Changing a minibinder against a TonB C-terminal domain-containing protein

The target is a TonB C-terminal domain-containing protein from Cytophagales.

Target sequence: MRRNRFLLVVYFCFMTTLCFGNEVVSDTLKNPKDHPNDIIFISVVDKWPEYIGGQKEMYKFISENVNQAVATKKGMVNLRFVIEKDGSIGDVEILRSLCPTCDEEAKRVIKLMPKWKPGQVNYRHVRCYYHMPIVFK

Starting binder sequence: MKKEEFLKKVKEYESEGLNYAARMAKQFIELYGDKSDDDYSDAIEWLYDVKRAYEEYAKKNGGDPAFFIKKQ

Predicted starting complex, target first:
């Protein structure tokens, strides 16, 4: 009686687990053991890197530390940074510039962040890209 | 862009396998944005920048860009 429902649940849980991870995995990024120094996109990790206190605290930190007065125009700086295996902030790269002073302020604020919880693949800490807009209003 | 158009675009990005970026865009608007049409447009432009960076990364690492951003 429950065996057919159990098999469907186990199959659905297996498929749901793949979808639950929100992962698109290539062969080159599937196993971090094969590529220990690679930087992994967040879309393929088992556990996302996480700011201590969650996303709401991250946005609060950004809003409290960004000096809006440096902006010569309204908009956003799109940047990408590395969250290292120990949770520290690594390289910060501008993907879309807004203004020179905006760009430098955005990088400064990201570098001020405390250590994050690092991303994980198969219970191992990995280097992970994180994409962040910094808004100048 | 109006909220309805933004949600439609986000759903399109989810179907392309950019679920993490789509989730971040929704959370950005909910927690940080003032809900103006400019905020919705900026969030979508950010998603485009993330998608482009993802595709460039996949190409450099020998991956199929469609595989990185598509989900069945």
């Amino acid at each position: 009686m429950r065996r057919n429902r159990f098999l469907l649940v186990v199959y659905f849980c297996f498929m749901t687990t793949l979808c639950f991870g929100n992962e698109v995995v290539s062969d080159t990024l599937k196993n971090p053991k094969d590529h220990p120094n690679d930087i992994i996109f967040i879309s393929v990790v088992d556990k996302w890197p996480e700011y201590i206190g969650g996303q709401k605290e991250m946005y609060k930190f950004i809003s409290e530390n960004v000096n809006q007065a440096v902006a010569t125009k309204k908009g956003m700086v799109n940047l990408r940074f590395v969250i290292e295996k120990d949770g520290s902030i690594g390289d910060v790269e501008i993907l879309r510039s807004l203004c020179p002073t905006c760009d430098e302020e955005a990088k400064r604020v990201i570098k001020l962040m405390p250590k994050w919880k690092p991303g994980q693949v198969n219970y191992r800490h990995v280097r992970c890209y994180y994409h962040m807009p910094i808004v100048f209003k | 862009m109006k909220k309805e158009e933004f949600l439609k675009k986000v759903k399109e990005y989810e179907s392309e396998g950019l679920n993490y970026a789509a989730r971040m865009a929704k959370q950005f608007i909910e927690l940080y944005g003032d809900k103006s049409d400019d905020d919705y447009s900026d969030a979508i432009e950010w998603l485009y920048d993330v998608k482009r960076a993802y595709e460039e990364y996949a190409k450099k690492n020998g991956g199929d860009p469609a595989f990185f951003i598509k989900k069945q």

All structures here are computational predictions, and every outcome comes from scoring the predicted interface, not from measurement.

The first variant makes the change E56R in the binder's third helix, where Glu56 has no steady contact with the target. It is inferior by the score, so the starting design remains the incumbent, the best so far. The prediction cannot place the variant on the target with confidence, which leaves no contacts to explain the result.

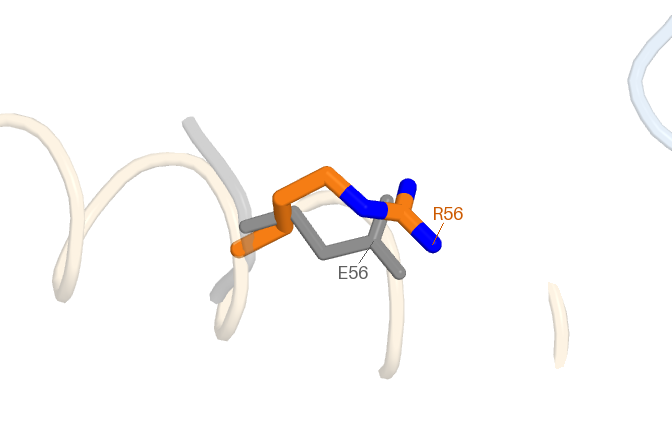
The E56R change, with the old side chain gray and the new one orange; target residues, blue in close-ups, are too distant to appear here. In every panel, a dashed line is a polar contact in that particular model; the description keeps to bonds found in a majority of the models.

D42F replaces a third-helix aspartate that rests against the target's Met76. This is expected to help, and the variant becomes the incumbent. Phe42 covers target Gly75 and Val135 as well as Met76, although binder Glu45 loses its salt bridge to target Arg96. An uncharged side chain probably suits this nonpolar patch better than a carboxylate, which is costly to pull out of water.

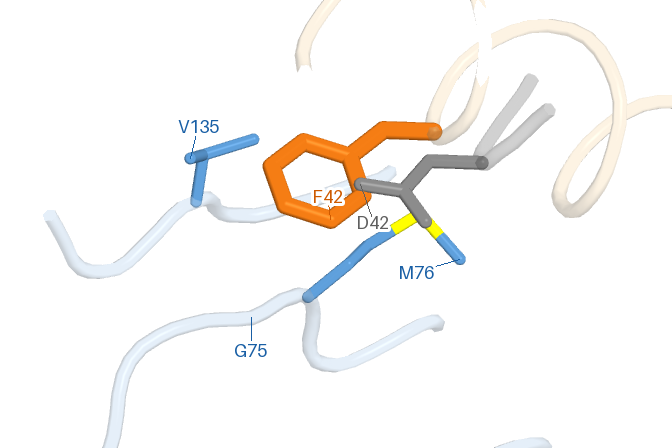
D42F beside target Gly75, Met76 and Val135.

F42N exchanges that ring, lying on target Gly75, Met76 and Val135, for a small neutral amide. The score is about level, and Phe42 stays. Of those partners, Asn42 keeps only Met76. That it does as well with less packing suggests the earlier gain owed more to removing the charge than to adding the ring.

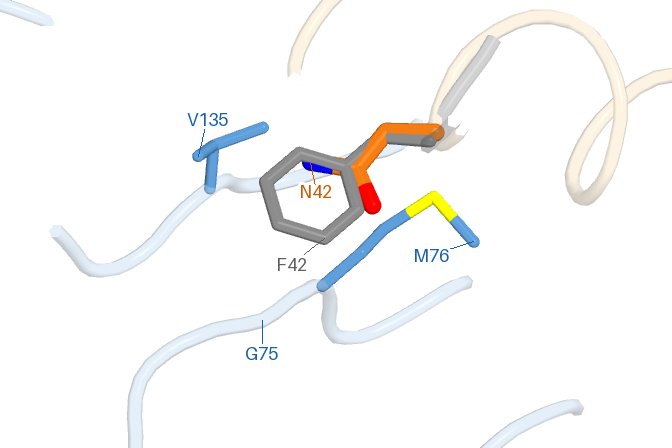
F42N with target Gly75, Met76 and Val135.

W46R comes together with A66E. The binder's Trp46, in the third helix, lies against target Met76, Asn78, His131 and Pro133 and hydrogen-bonds to Asn78, while its loop residue Ala66 has no lasting contact. The pair is expected to hurt badly and is dropped. Arg46 hydrogen-bonds to target Tyr59 and the His131 backbone, but retains packing only on Pro133, and the binder shifts. A charge replacing a broad aromatic surface is the likeliest cause, though the changes are not separated.

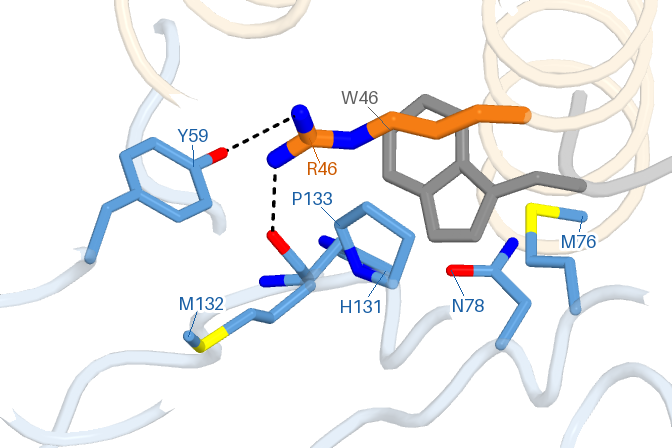
W46R among target Tyr59, Met76, Asn78, His131, Met132 and Pro133.

The next variant combines S15Q, D34A and K71M. Ser15, in the binder's first helix, makes no steady contact; in its loops, Asp34 forms a salt bridge with target Lys137 and Lys71 leans on target Val44. By the score, the combination is inferior. Gln15 and Ala34 have no steady partners, Met71 moves to target Ser43, and the pose changes. The lost salt bridge is a plausible cost.

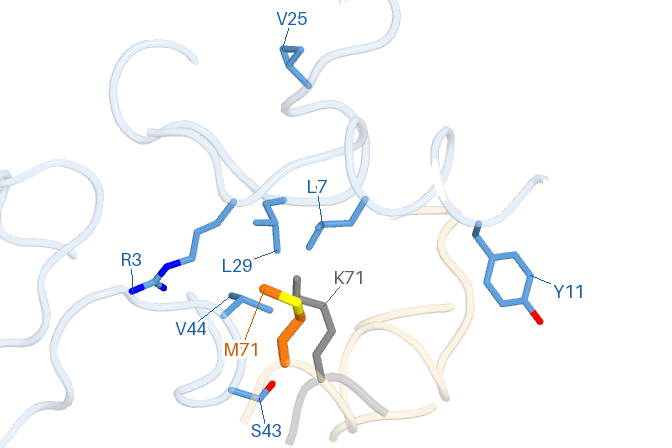
K71M with nearby target residues, including Ser43 and Val44.

F42W enlarges the ring on target Gly75, Met76 and Val135, and K70L replaces a binder loop lysine with no regular partner. Together they are expected to hurt. Trp42 reaches target Pro133 but leaves Gly75, and Leu70 just grazes target Ser43. The binder moves, and its Phe28 comes off target Val135, so tryptophan may be too bulky to fit here without disturbing its neighbors.

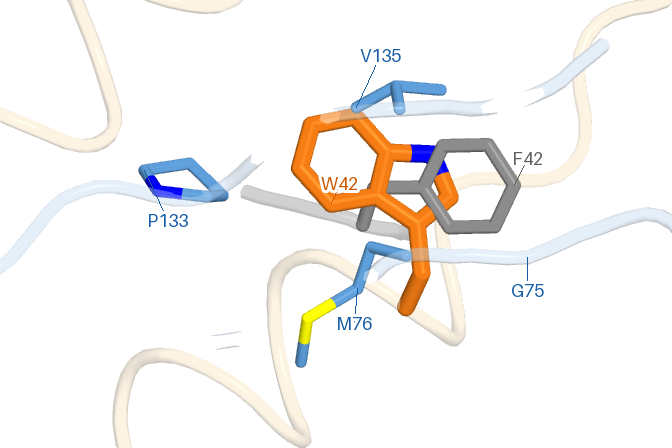
F42W against target Gly75, Met76, Pro133 and Val135.

D49P is paired with A66L. In the binder's third helix, Asp49 hydrogen-bonds to target Asn78 and forms a salt bridge with Arg96; binder Ala66 has no steady partner. This variant scores as inferior to the incumbent. Pro49 only brushes target Asn78, Leu66 finds no contact, and the binder settles differently. Proline removes the polar links and tends to distort a helix, and either effect could contribute.

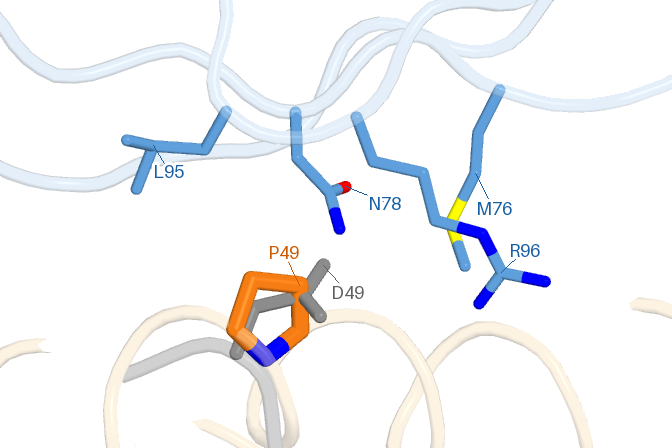
D49P near target Met76, Asn78, Leu95 and Arg96.

D49Q, on its own, puts a longer, neutral side chain in place of the aspartate that holds target Asn78 and Arg96. It is expected to hurt. Gln49 makes no stable contact and the pose moves; a restored salt bridge from binder Glu45 to target Arg96 does not make up the loss. The site appears to need the charge and short reach of aspartate, beyond mere polarity.

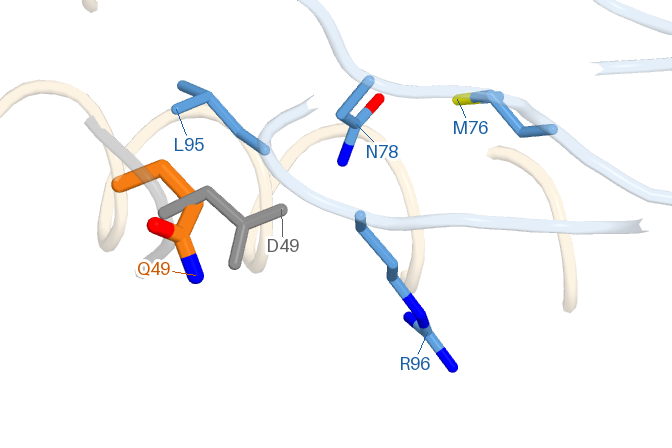
D49Q near target Met76, Asn78, Leu95 and Arg96.

S15D, Y57E and D64P arrive together. Of the old binder residues, only the third helix's Tyr57 steadily engages the target, packing against Phe41 and Tyr129 and hydrogen-bonding to the Ile39 backbone. Little difference is expected, and the incumbent stands. In a shifted pose, Glu57 keeps only target Phe41, while Asp15 and Pro64 remain unengaged. The tyrosine's extra contacts seem dispensable, unless the other changes offset their loss.

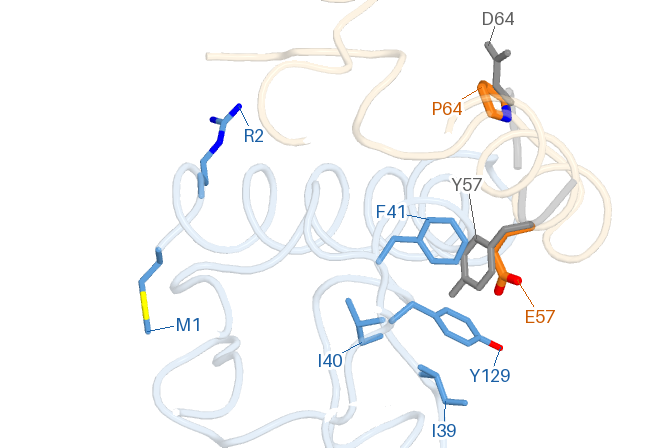
Y57E and D64P, with target residues including Ile39, Phe41 and Tyr129.

Another variant carries D39W, W46Y and K70Q. Binder Asp39, in the third helix, pairs with target Lys137; binder Trp46 spans target Met76, Asn78, His131 and Pro133; and binder Lys70 is free. The result is inferior by the score. Trp39 trades the salt bridge for packing on target Val135 and Lys137, and Gln70 meets target Trp48. Tyr46 hydrogen-bonds to the target's His131 backbone but loses Met76. The missing charge pair or the added hydroxyl could be responsible.

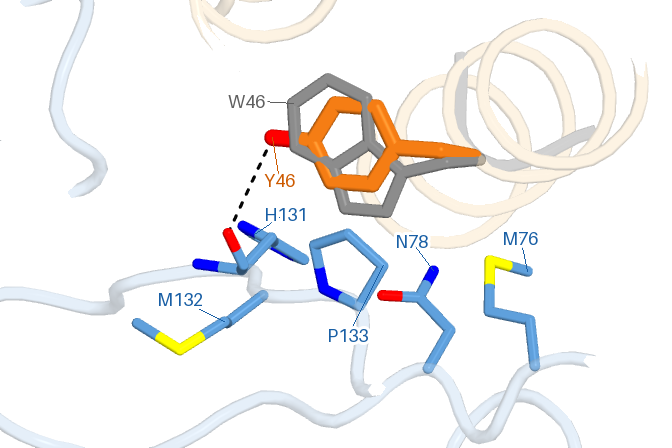
W46Y among target Met76, Asn78, His131, Met132 and Pro133.

F42K and D64P replace the phenylalanine on target Gly75, Met76 and Val135 and a loop aspartate without steady contacts. These changes are expected to hurt. The binder shifts, Lys42 touches only target Met76, and Pro64 skims target Leu7 and Tyr11. Asparagine at binder position 42 has the same reduced packing without a penalty, so the likely lesson is that this patch disfavors charge of either sign.

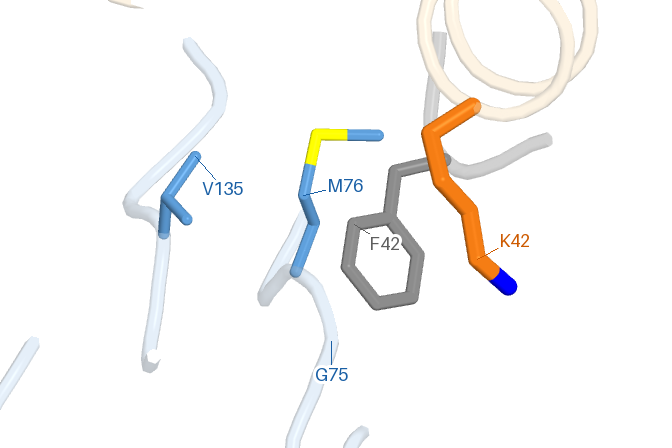
F42K beside target Gly75, Met76 and Val135.

M24Q, Y57E and G63L come next. Met24, in the binder's second helix, lightly touches target Gln55, Tyr59 and Tyr130. Binder Tyr57 contacts target Ile39, Phe41 and Tyr129, and the binder's loop residue Gly63 has no steady partner. Superior by the score, this variant becomes the incumbent with all three changes. Gln24 hydrogen-bonds to target Tyr130, Glu57 rests on target Phe41, and Leu63 makes no lasting contact. Since Y57E appeared earlier in a neutral variant, the new hydrogen bond is an attractive explanation, though it is not isolated.

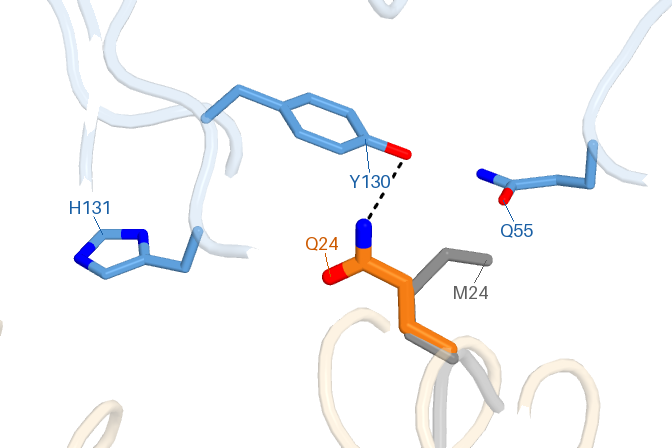
M24Q with target Gln55, Tyr130 and His131.

Q24M reverts the glutamine bonded to target Tyr130, while W46F shrinks the ring now lying on target Met76, Asn78, His131, Met132 and Pro133. The pair is expected neither to help nor to hurt, and is not kept. Met24 packs against target Tyr130 without the hydrogen bond, and Phe46 holds all the tryptophan's partners except Met76. Both changes may be harmless, or a loss from one may cancel a gain from the other.

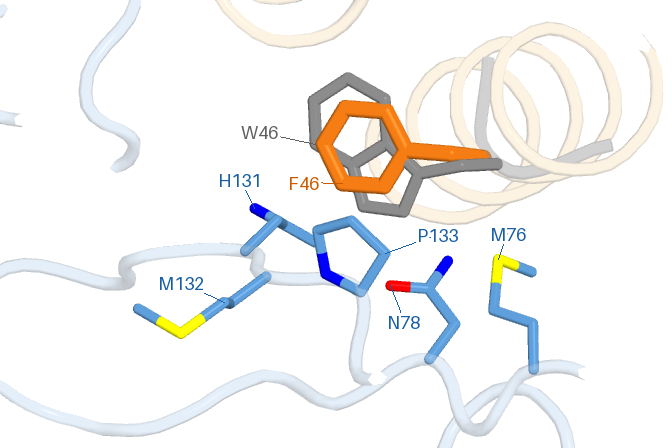
W46F among target Met76, Asn78, His131, Met132 and Pro133.

E45D shortens a third-helix glutamate that only grazes target Met76 and Arg96. By the score it is roughly a tie, so Glu45 remains. Asp45 lies against target Arg96. Either acid keeps a negative charge near that arginine, which may be why length matters little here.

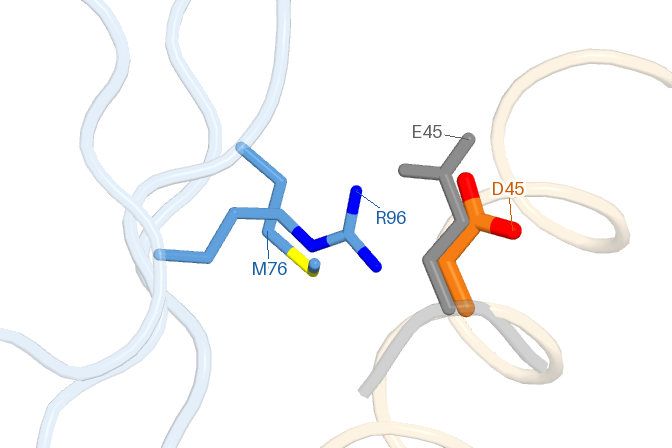
E45D beside target Met76 and Arg96.

Y32M is combined with E57I. Tyr32, in the binder's second helix, nestles against target Tyr59, Ile62, Ser63 and Val135, and binder Glu57 rests on target Phe41. The score marks this variant as inferior. Met32 has only a faint contact with target Lys137, while Ile57 finds target Ile42 and Tyr129. The pose shifts, and binder Asp34 loses its salt bridge. The tyrosine probably helps seat this end of the helix in a way flexible methionine cannot.

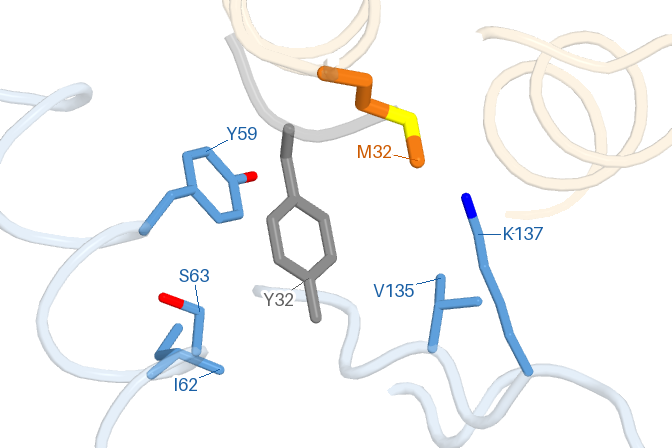
Y32M with target Tyr59, Ile62, Ser63, Val135 and Lys137.

F68N alters a binder loop residue whose ring lies on target Phe41 and Val44 and whose backbone hydrogen-bonds to target Ser43. The change is expected to hurt. Asn68 preserves the backbone bond and the contact with target Phe41, but loses Val44. The loop therefore seems to contribute through nonpolar packing as well as through its backbone.

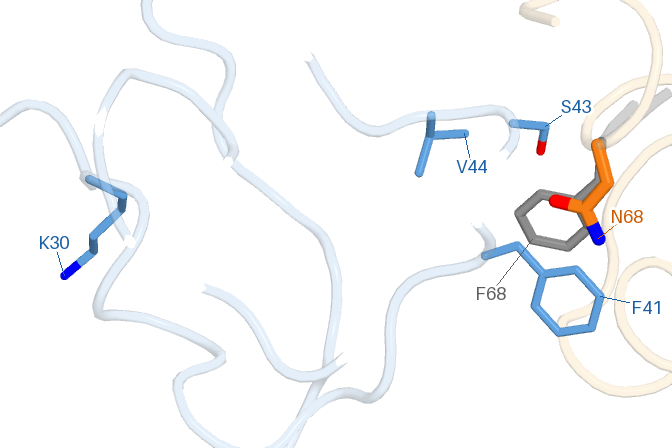
F68N near target Lys30, Phe41, Ser43 and Val44.

Q24T and W46M replace the glutamine bonded to target Tyr130 and the tryptophan spread over target Met76, Asn78 and His131 through Pro133. This pairing is inferior by the score. Thr24 scarcely reaches target Tyr59 and Tyr130, and Met46 keeps only target Asn78 and Pro133. Threonine is probably too short for the hydrogen bond, and methionine lacks a flat face to lay against target His131; either could account for the decline.

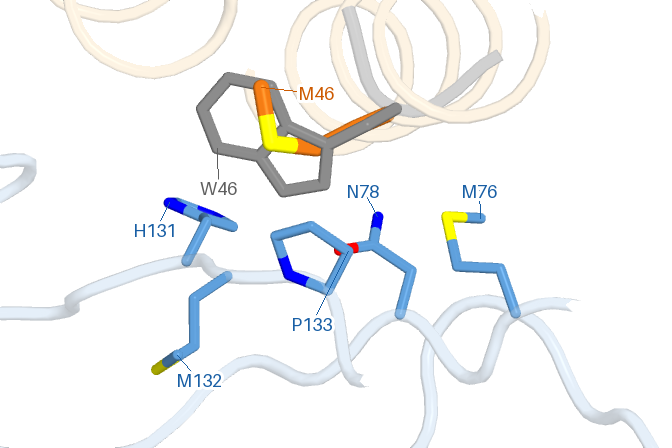
W46M among target Met76, Asn78, His131, Met132 and Pro133.

W46F now appears with Y48K, changing that same tryptophan and a third-helix tyrosine that just brushes target Arg96. The two are expected to help, and both enter the incumbent. Phe46 retains all the tryptophan's packing partners, while Lys48 has no steady contact. Binder Tyr20 gains a hydrogen bond to target Tyr130, and binder Gln24 gains one to the target's His131 backbone, though some packing elsewhere is lost. The smaller ring may let these polar groups settle in, which would fit its neutral showing when Gln24 was absent, but Y48K may also contribute.

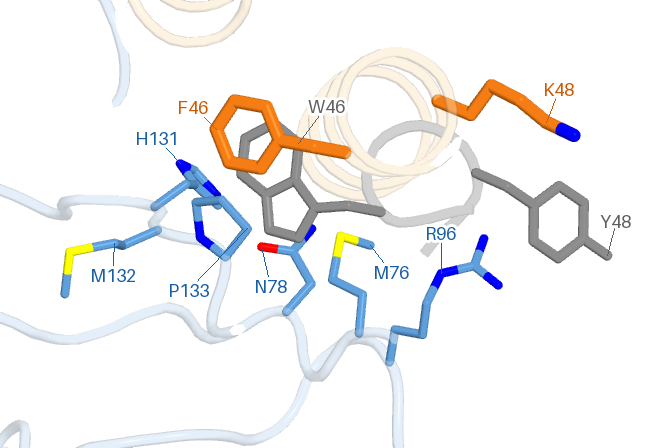
W46F and Y48K with target Met76, Asn78, Arg96, His131, Met132 and Pro133.

A53D is joined by K71N. The binder's Ala53, in the third helix, barely reaches target Arg80, Leu95 and His131, and its loop residue Lys71 skims target Ser26 and Val44. The variant is superior by the score and takes over as incumbent. Asp53 packs against target Arg80 and Leu95, forms a salt bridge with Arg80 and hydrogen-bonds to His131. Asn71 makes a backbone-to-backbone hydrogen bond with target Val44. Giving the arginine an acidic partner is the likeliest benefit, although the loop may share the credit.

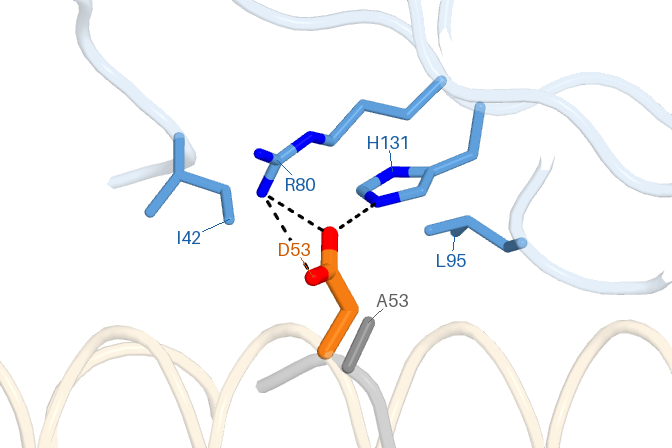
A53D with target Ile42, Arg80, Leu95 and His131.

That variant is the best overall. It carries M24Q, D42F, W46F, Y48K, A53D, Y57E, G63L and K71N, is far superior to the start by the score, and has a confidently predicted interface.

Final binder sequence: MKKEEFLKKVKEYESEGLNYAARQAKQFIELYGDKSDDDYSFAIEFLKDVKRDYEEEAKKNGLDPAFFIKNQ

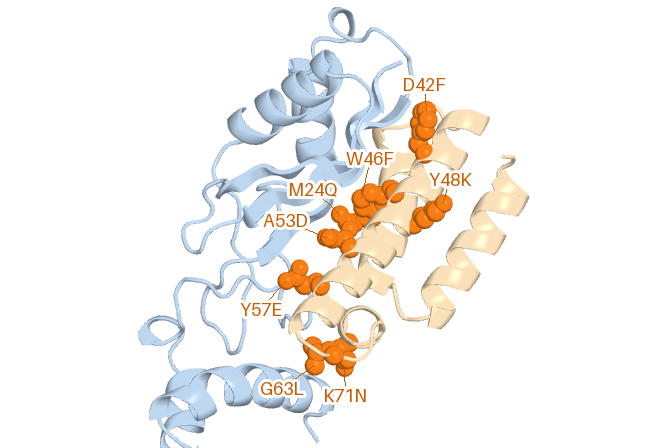
The whole final complex, with the target pale blue, the binder pale orange and side chains that differ from the start as orange spheres.

Against this target, the predictions favor aromatic packing from the binder's second and third helices. Binder Phe28 and Tyr32 cover target Tyr59 and Val135, and binder position 46 lies over target Asn78 and His131 through Pro133. Phenylalanine or tryptophan suits that position, whereas variants with tyrosine, methionine and especially arginine fare worse, each alongside other changes. Binder position 42 does best uncharged and smaller than tryptophan, and loop position 68 prefers phenylalanine to a small amide.

Around this packing, the predictions favor acids facing the target's basic residues: binder Asp49 at target Arg96, binder Asp53 and Glu57 at target Arg80, and binder Asp34 and Asp39 at target Lys137. The evidence is most direct for Asp49, while binder position 45 accepts either acid. Binder Tyr20 and Gln24 add hydrogen bonds to target Tyr130. The changes to avoid, by these predictions, are charges at binder positions 42 and 46, proline or glutamine at 49, removal of the rings at 32 and 68, and trading a salt-bridging aspartate for a nonpolar side chain.